# A minibinder at the surface of dihydrofolate reductase

The target is a bacterial dihydrofolate reductase.

Target sequence: MEINLIVAVDEKNGIGKDNKLPWHLPADLLHFKKLTTGFPIIMGRKTFDSIGRVLPNRRNIVISRQSNLEIPGAEVTDSLQGALDLCKDEKDVFIIGGAQIFGQALPLADSIYLTVIKHDFDADTFFPPIDKQNWKESTVCIEKPDEKNIYSYSFIKYIKA

Starting binder sequence: MSERGERFLRYLEENAGRIFRQIENEEEVFEELRRVARENGVDPDSPEYKEVMRLFLADFGAYLMVLFDMEEEEFEEFQ

Predicted structure:
């Protein structure tokens, strides 16, 4: 089973502000959909609430310490290890946030799919530092702004060194 | 585009999250957009509606594709 993190960050490694994405970048949304469709997505409860619904054609797994939480169409567990155990027969799993879940998952991850947006959005929540001693860039795609995607951004895949 | 069309577009942009969280499946997406148009005084069979849809879906098409697992070809009539 491959454990993948998928995340978009600003130029200061920010992932959110006031519990939501501080940017609108359609290309990143399509990148996310393309990579995760058909595979389990694992997220914290705040990330689920920010999305606002169960995403179709993927197992949705929500981590919450709240007992008896039920989300129709999703699986709920109380820990990252519980979420990974639910996925033991899966080829790939994607951890999609938030900051606490990324922090717990980074030591266990095989790959990181990182989008870097070349703008400072004054974030209040951050992705953990990526140690270049332990991670190497497998692919890098640099993208220029266009009419729909008004920021410069890069799609970067990290794999364990 | 008319002031009515501009108000309808702004309404969609400002309320997209609320509008589409209430929809259960992709088949209802375009029915809901037509219903919201009528509520905003825009005839869904008019050129005004098509122009608003072209502008709205240029920005929010990807959002709908993620939420409902829709494909680009489902939006082609508004390109």

All structures and outcomes described here are computed predictions, and none has been measured in a laboratory.

## The third helix and the target surface around His24

The first step pairs two binder mutations, Tyr63Phe + Met70Val. Tyr63, on the third helix, grazes target Leu29, while Met70, in the following loop, grazes target Lys33. The calculation finds little to choose between this variant and the start, which is retained. Phe63 settles against Leu29 and Val70 remains peripheral. At Lys33, a backbone hydrogen bond from binder Met65 appears and a salt bridge from binder Glu71 disappears, changes that may cancel.

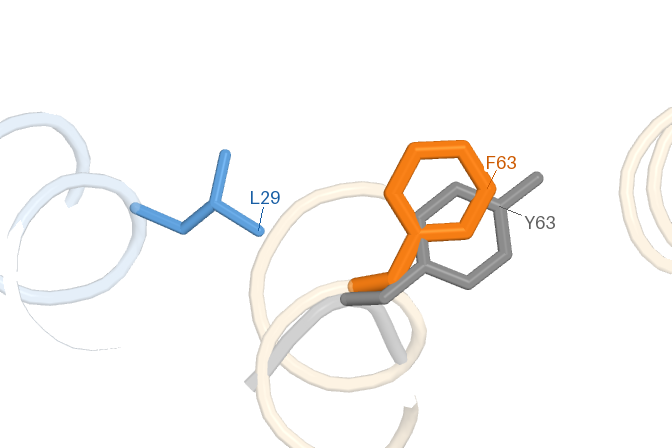
Tyr63Phe beside target Leu29, with the old side chain in gray, the new one in orange and the target in blue. In every panel, a dashed line is a polar contact in that particular model; some don't hold up in repeat predictions, and the text doesn't count them.

Asp59Arg reverses the charge of a third-helix residue that makes a backbone hydrogen bond to target His24. The modelled interface improves greatly, and this becomes the best design so far. Arg59 keeps the bond and also lies against the histidine. Its longer side chain probably covers surface that aspartate cannot reach, although the change of charge may contribute too.

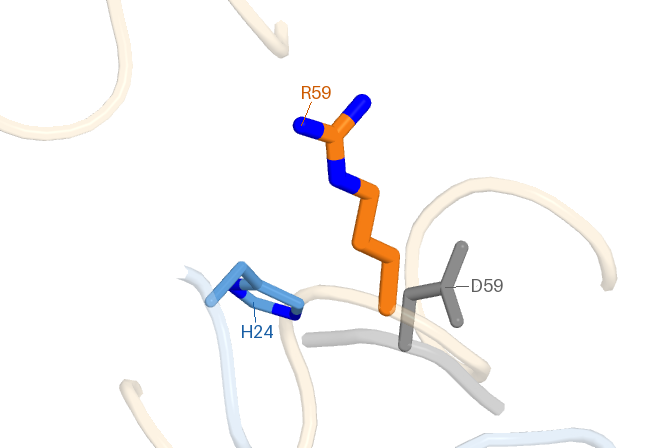
Asp59Arg beside target His24.

Further along the helix, Met65Tyr replaces a methionine resting on target Leu30 and Lys33. The variant underperforms in silico and is set aside. Tyr65 still meets Leu30 but holds Lys33 through a backbone hydrogen bond instead of packing, and binder Asp69 stops packing against target Asn57. A rigid ring may fit this patch less comfortably than a flexible methionine.

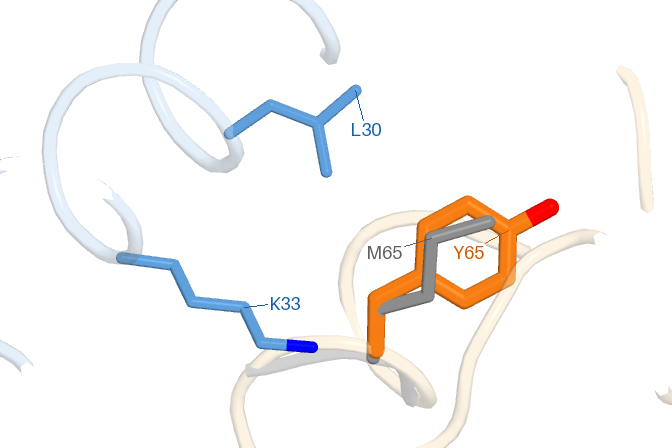
Met65Tyr with target Leu30 and Lys33.

Leu67Tyr enlarges a binder residue that both leans on target Arg53 and forms a backbone hydrogen bond with it. The mutation is expected to reduce affinity, so leucine stays. Tyr67 reaches target Ile51, Arg53 and Leu55 and bonds to the Ile51 backbone, but binder Met65 and Val66 lose their packing against target Lys33 and Phe32, respectively. The ring seems to win contacts at its neighbors' expense.

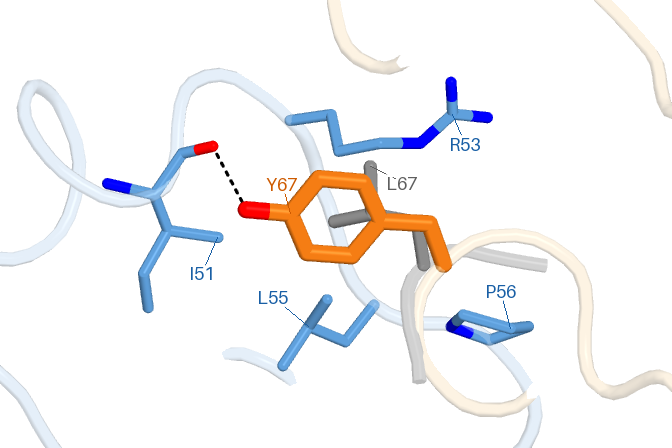
Leu67Tyr among target Ile51, Arg53, Leu55 and Pro56.

Binder Ala58, in only glancing contact with target Lys148, is the site of Ala58Pro. The result is a predicted loss, and alanine is kept. Proline sits more closely against Lys148, yet packing is lost between binder Met65 and target Lys33 and between binder Asp69 and target Asn57. Lacking an amide hydrogen, proline may distort this stretch of the helix.

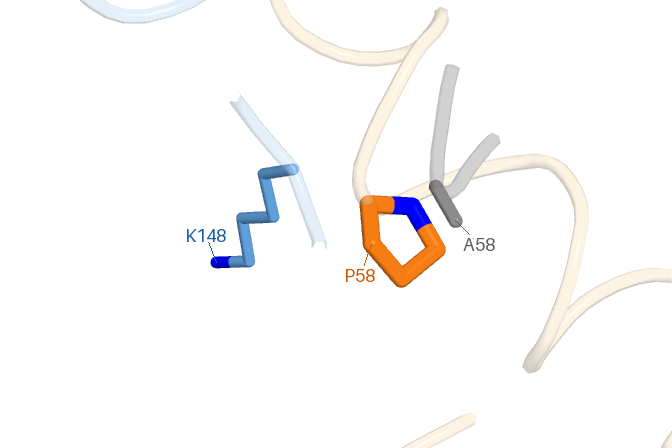
Ala58Pro next to target Lys148.

The next step, Tyr63Asp, puts a short acidic side chain in place of the ring that skims target Leu29. The calculation favors it, and it joins Arg59 in the best design so far. Asp63 hydrogen-bonds to target His24 and packs against Leu29. Binder Arg59 gives up its backbone bond to His24, while binder Arg21 gains a bond to the backbone of target Ser50. Since phenylalanine brought no evident benefit here, a compact polar partner for the histidine is the likely advantage.

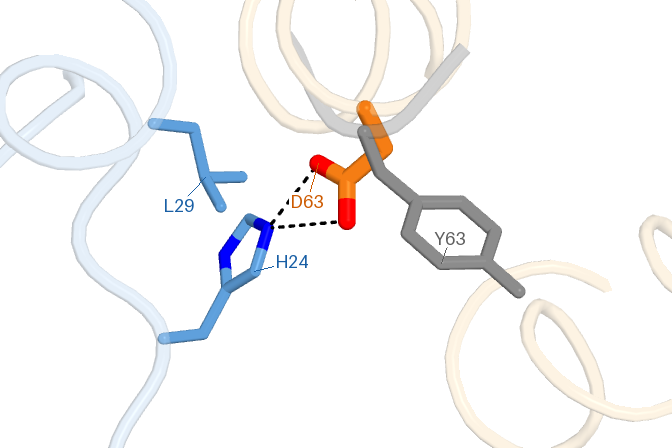
Tyr63Asp with target His24 and Leu29.

## The hydrophobic center and its flanks

At the end of the binder's third helix, Phe68Met removes a ring that rests against target Arg53. The modelled interface deteriorates sharply, and the mutation is dropped. Met68 still touches Arg53, but binder Val66 trades its contacts with target Phe32 and Leu55 for one with Lys33. A flat aromatic face suits arginine and may also help seat this end of the helix.

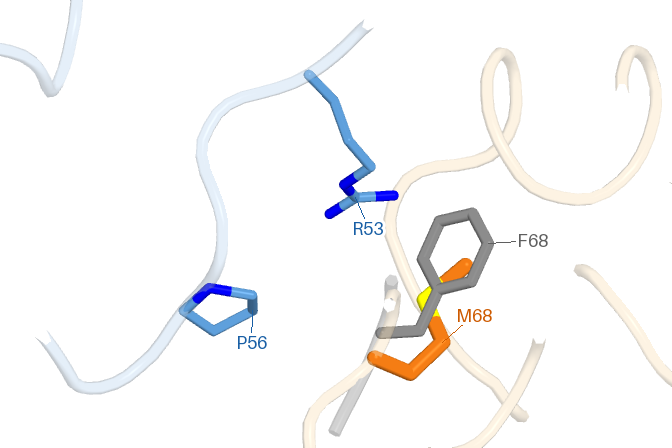
Phe68Met beside target Arg53 and Pro56.

Phe60Ser + Asp69Trp alters both flanks together. Binder Phe60 lies against target His24, while the loop residue Asp69 forms a salt bridge with target Lys33, touches Pro56 and hydrogen-bonds to Asn57. The pair is strongly disfavored by the calculation and goes no further. The binder can no longer be placed reliably, so there are no new contacts to read. The lost ring, the added bulk or both could be responsible.

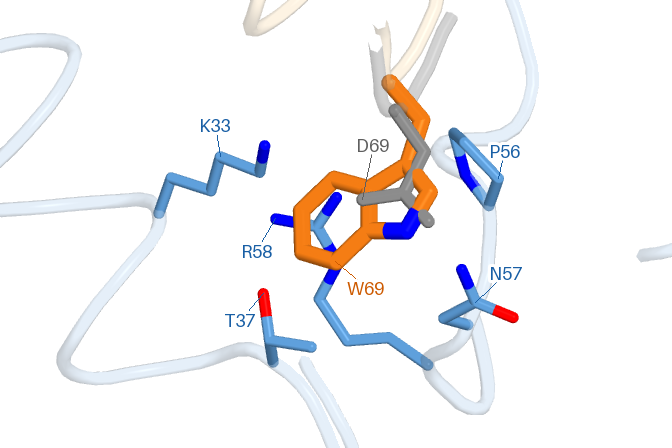
Asp69Trp, superimposed on the earlier design's pose, with target Lys33, Thr37, Pro56, Asn57 and Arg58.

Ala62Pro changes a small helical residue nestled among target Pro26, Leu29 and Leu30. Predicted affinity is essentially unchanged, and alanine remains. Pro62 keeps Pro26 and Leu30 but loses Leu29, while binder Arg59 gains a hydrogen bond to target His24. The contacts do not make clear why proline is tolerated here and not at binder position 58.

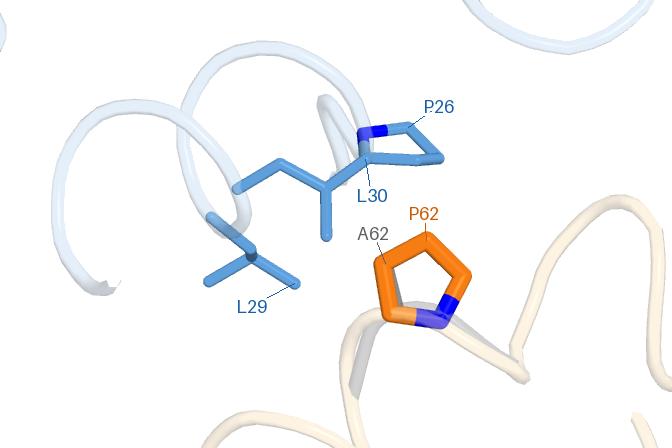
Ala62Pro among target Pro26, Leu29 and Leu30.

One helical turn along, Val66Lys introduces a charge where valine fits against target Leu29, Phe32 and Leu55. A large predicted loss follows, and valine is retained. No dependable bound arrangement emerges. Lysine is probably too long for the site, and burying its charge among nonpolar side chains would be costly.

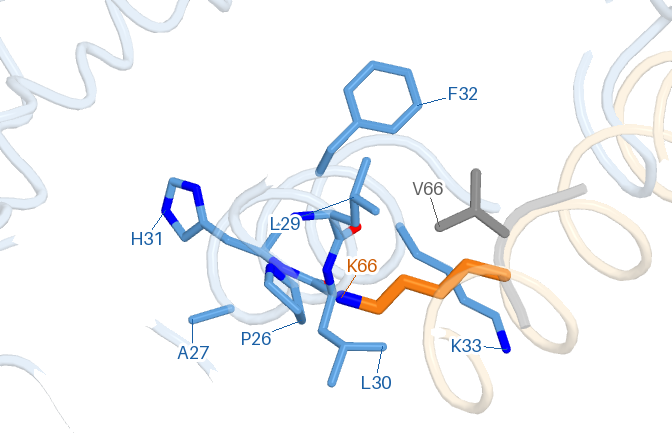
Val66Lys, laid over the earlier design's pose, with target residues including Leu29, Leu30, Phe32 and Lys33.

Ala58Arg returns to the binder alanine that brushes target Lys148. The variant performs about as well in silico as the best design so far and is not adopted. The arginine packs against Lys148, and binder Glu71 loses its salt bridge to target Lys33. Neither proline nor arginine turns closer contact with Lys148 into a gain, which suggests that this contact is worth little.

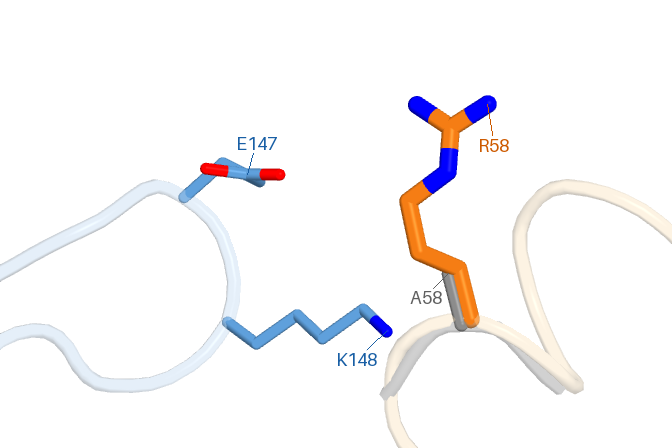
Ala58Arg near target Glu147 and Lys148.

In Arg18Glu + Met70Phe, the first-helix arginine has no lasting contact with the target, and the loop methionine makes a backbone hydrogen bond to target Lys33. The calculation is indifferent, and neither mutation is kept. Glu18 makes no steady contact either, and Phe70 preserves the backbone bond. Both side chains appear to lie outside the working interface.

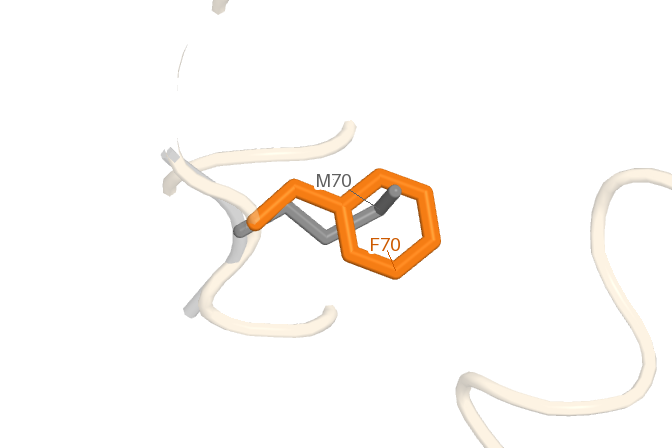
Met70Phe, with no target residue near enough to be drawn.

Phe60Thr + Met65Gly shrinks two third-helix residues. Phe60 contacts target His24, and Met65 rests on target Leu30 while making a backbone hydrogen bond to Lys33. This step is expected to reduce affinity severely and is discarded. The prediction leaves the binder's position uncertain. Both mutations remove nonpolar surface, and glycine may loosen the helix, but their effects cannot be separated.

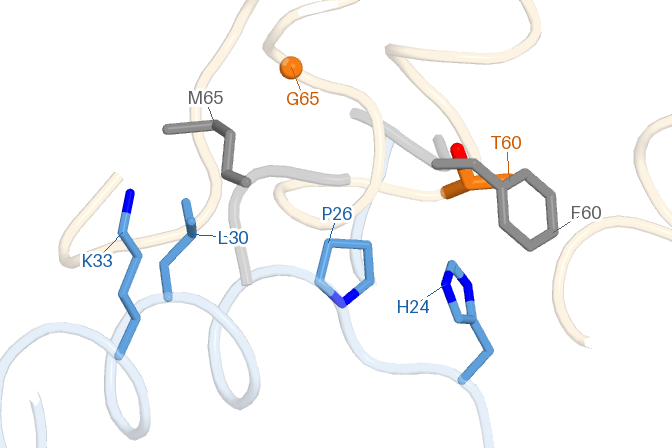
Phe60Thr + Met65Gly, overlaid on the earlier design's pose, with target His24, Pro26, Leu30 and Lys33.

## The target loop around Arg53 and the binder residues nearby

Arg21Ser shortens a first-helix residue that hydrogen-bonds to the backbone of target Ser50 and lies over Gly52. The modelled interface holds about level, and arginine stays. Ser21 makes no steady contact, while binder Val66 and Asp69 pick up packing against target Lys33 and Asn57, respectively. The arginine's contacts seem dispensable or easily offset.

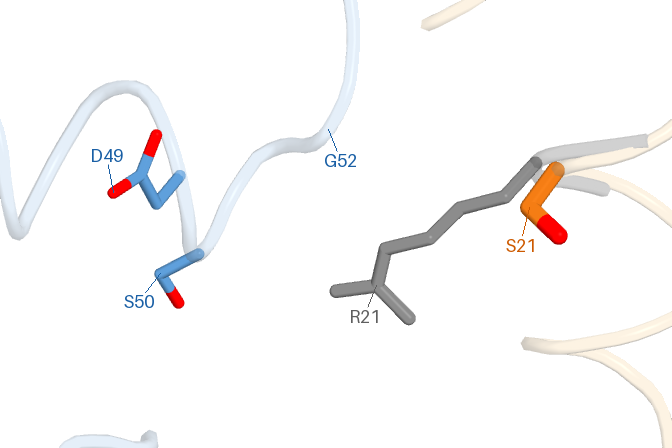
Arg21Ser with target Asp49, Ser50 and Gly52.

Phe8Leu + Asp69Gly combines a first-helix position that has no regular target contact with the loop aspartate that engages target Lys33, Pro56 and Asn57. The variant outperforms the best design so far in silico and takes its place. Leu8 stays out of the interface, and Gly69 only skims Pro56 and Asn57, without the salt bridge. Binder Val66 adds packing against Lys33, and binder Arg21 bonds to the backbone of target Asp49. Glycine may let the end of the helix settle better, though neither mutation is tested alone.

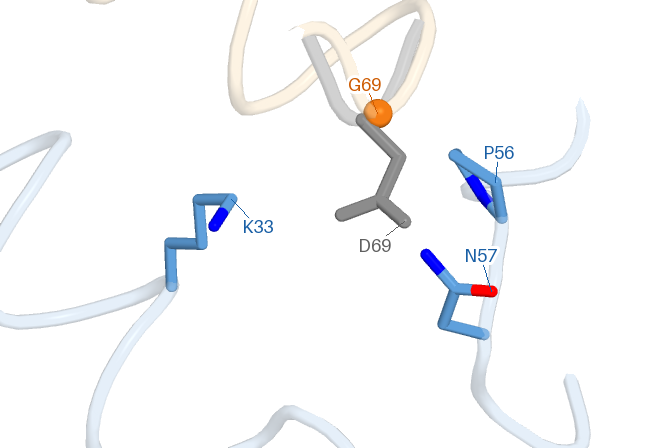
Asp69Gly beside target Lys33, Pro56 and Asn57.

Leu67Ala trims the binder leucine that holds target Arg53 through packing and a backbone hydrogen bond. The calculation disfavors it, and leucine is kept. Ala67 makes only faint contact with target Arg53, Leu55 and Pro56, and a backbone bond to Arg53 shifts from binder Glu24 to binder Phe20. Taken with the tyrosine variant, this suggests a site suited to a medium-sized nonpolar side chain.

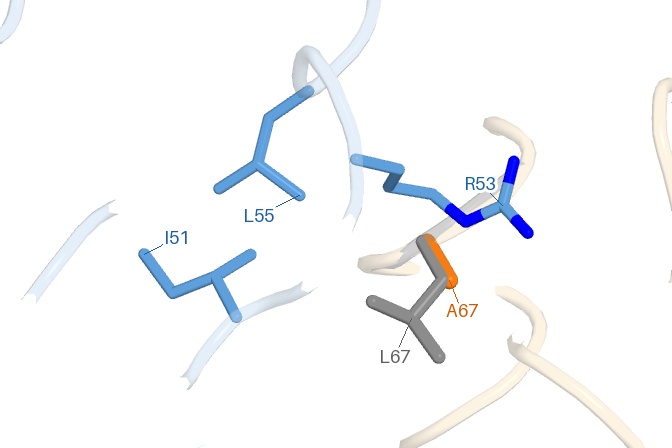
Leu67Ala with target Ile51, Arg53 and Leu55.

Phe68Asp places a carboxylate where the binder's ring lies against target Arg53. The predicted loss is large, and the mutation is not carried forward. Despite the opposite charges, no trustworthy complex results. With methionine also disfavored, the position probably depends on the size and flat shape of the ring.

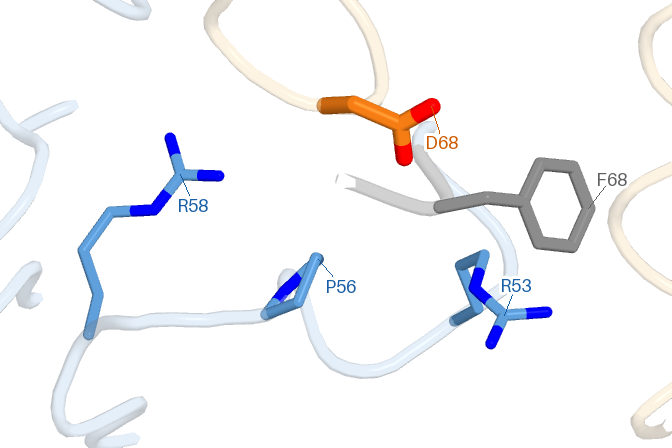
Phe68Asp, superimposed on the earlier design's pose, with target Arg53, Pro56 and Arg58.

Gly69Tyr adds a ring at the binder loop position that lightly touches target Pro56 and Asn57. The modelled interface deteriorates drastically, so glycine remains. The binder has no well-defined placement. Tyrosine may crowd the target loop or restrict a backbone turn, and the result makes it plausible that tryptophan here contributed to the earlier loss.

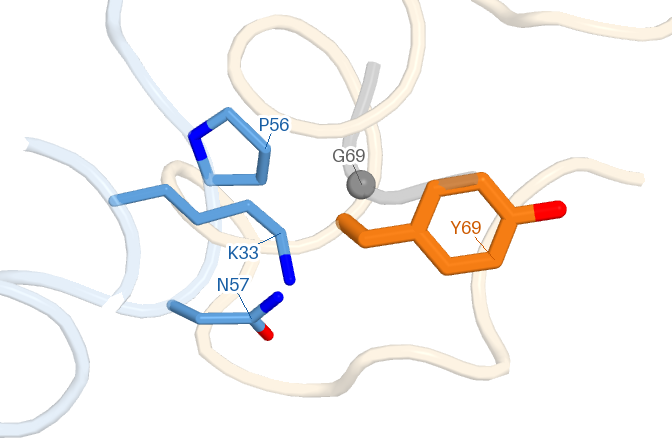
Gly69Tyr, laid over the earlier design's pose, with target Lys33, Pro56 and Asn57.

Phe60Ser + Glu71Asp removes the binder ring next to target His24 and shortens a loop residue that now only grazes target Lys33. The pair underperforms by a wide margin in silico and is set aside. Again the bound geometry is unresolved. Every variant lacking Phe60 fares this way, which points to the ring, although each carries a second mutation.

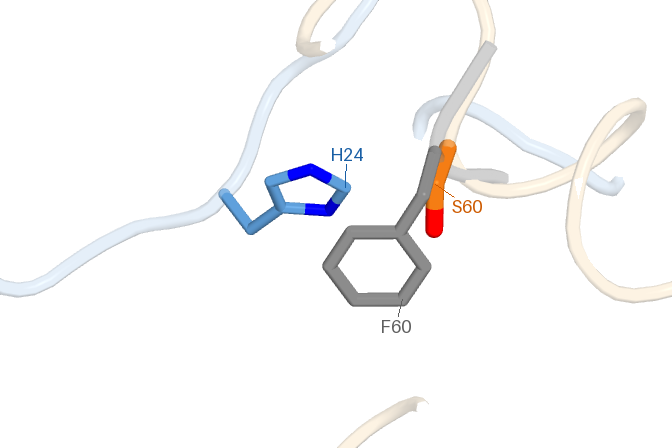
Phe60Ser, overlaid on the earlier design's pose, beside target His24.

## The interface as a whole

The best design overall carries Phe8Leu + Asp59Arg + Tyr63Asp + Asp69Gly. Its interface is modelled with confidence and represents a large predicted gain over the start.

Final binder sequence: MSERGERLLRYLEENAGRIFRQIENEEEVFEELRRVARENGVDPDSPEYKEVMRLFLARFGADLMVLFGMEEEEFEEFQ

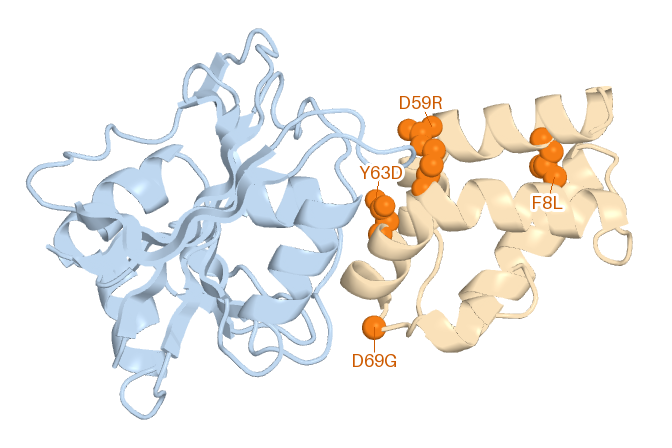
The whole final complex, with the target in pale blue, the binder in pale orange and the side chains that differ from the start as orange spheres.

The predictions favor a binder helix that presents a closely fitted nonpolar face. Small Ala62 sits among target Pro26, Leu29 and Leu30, flexible Met65 spans target Leu30 and Lys33, and compact Val66 meets target Leu29, Phe32, Lys33 and Leu55. Target Arg53 appears to be a second anchor, best served by a medium-sized aliphatic residue at binder position 67 and an aromatic ring at 68, with backbone hydrogen bonds from binder Ile23, Glu24 and Leu67.

Near target His24, the calculation prefers a short hydrogen-bonding aspartate at binder position 63 and probably a ring at 60. It also strongly prefers arginine to aspartate at 59, although that arginine is not among the steady contacts of the final complex. Just beyond the helix, glycine at 69 is favored in combination with Leu8. Binder positions 18, 21 and 70 tolerate the substitutions tried.

The predictions argue against a charge at binder position 66, loss of the ring at 68 and probably at 60, tyrosine at 65, a much larger or smaller residue at 67, a bulky aromatic at 69 and proline at 58. On this target, they tend to reward side chains that fit without unseating their neighbors more than side chains that simply add contacts.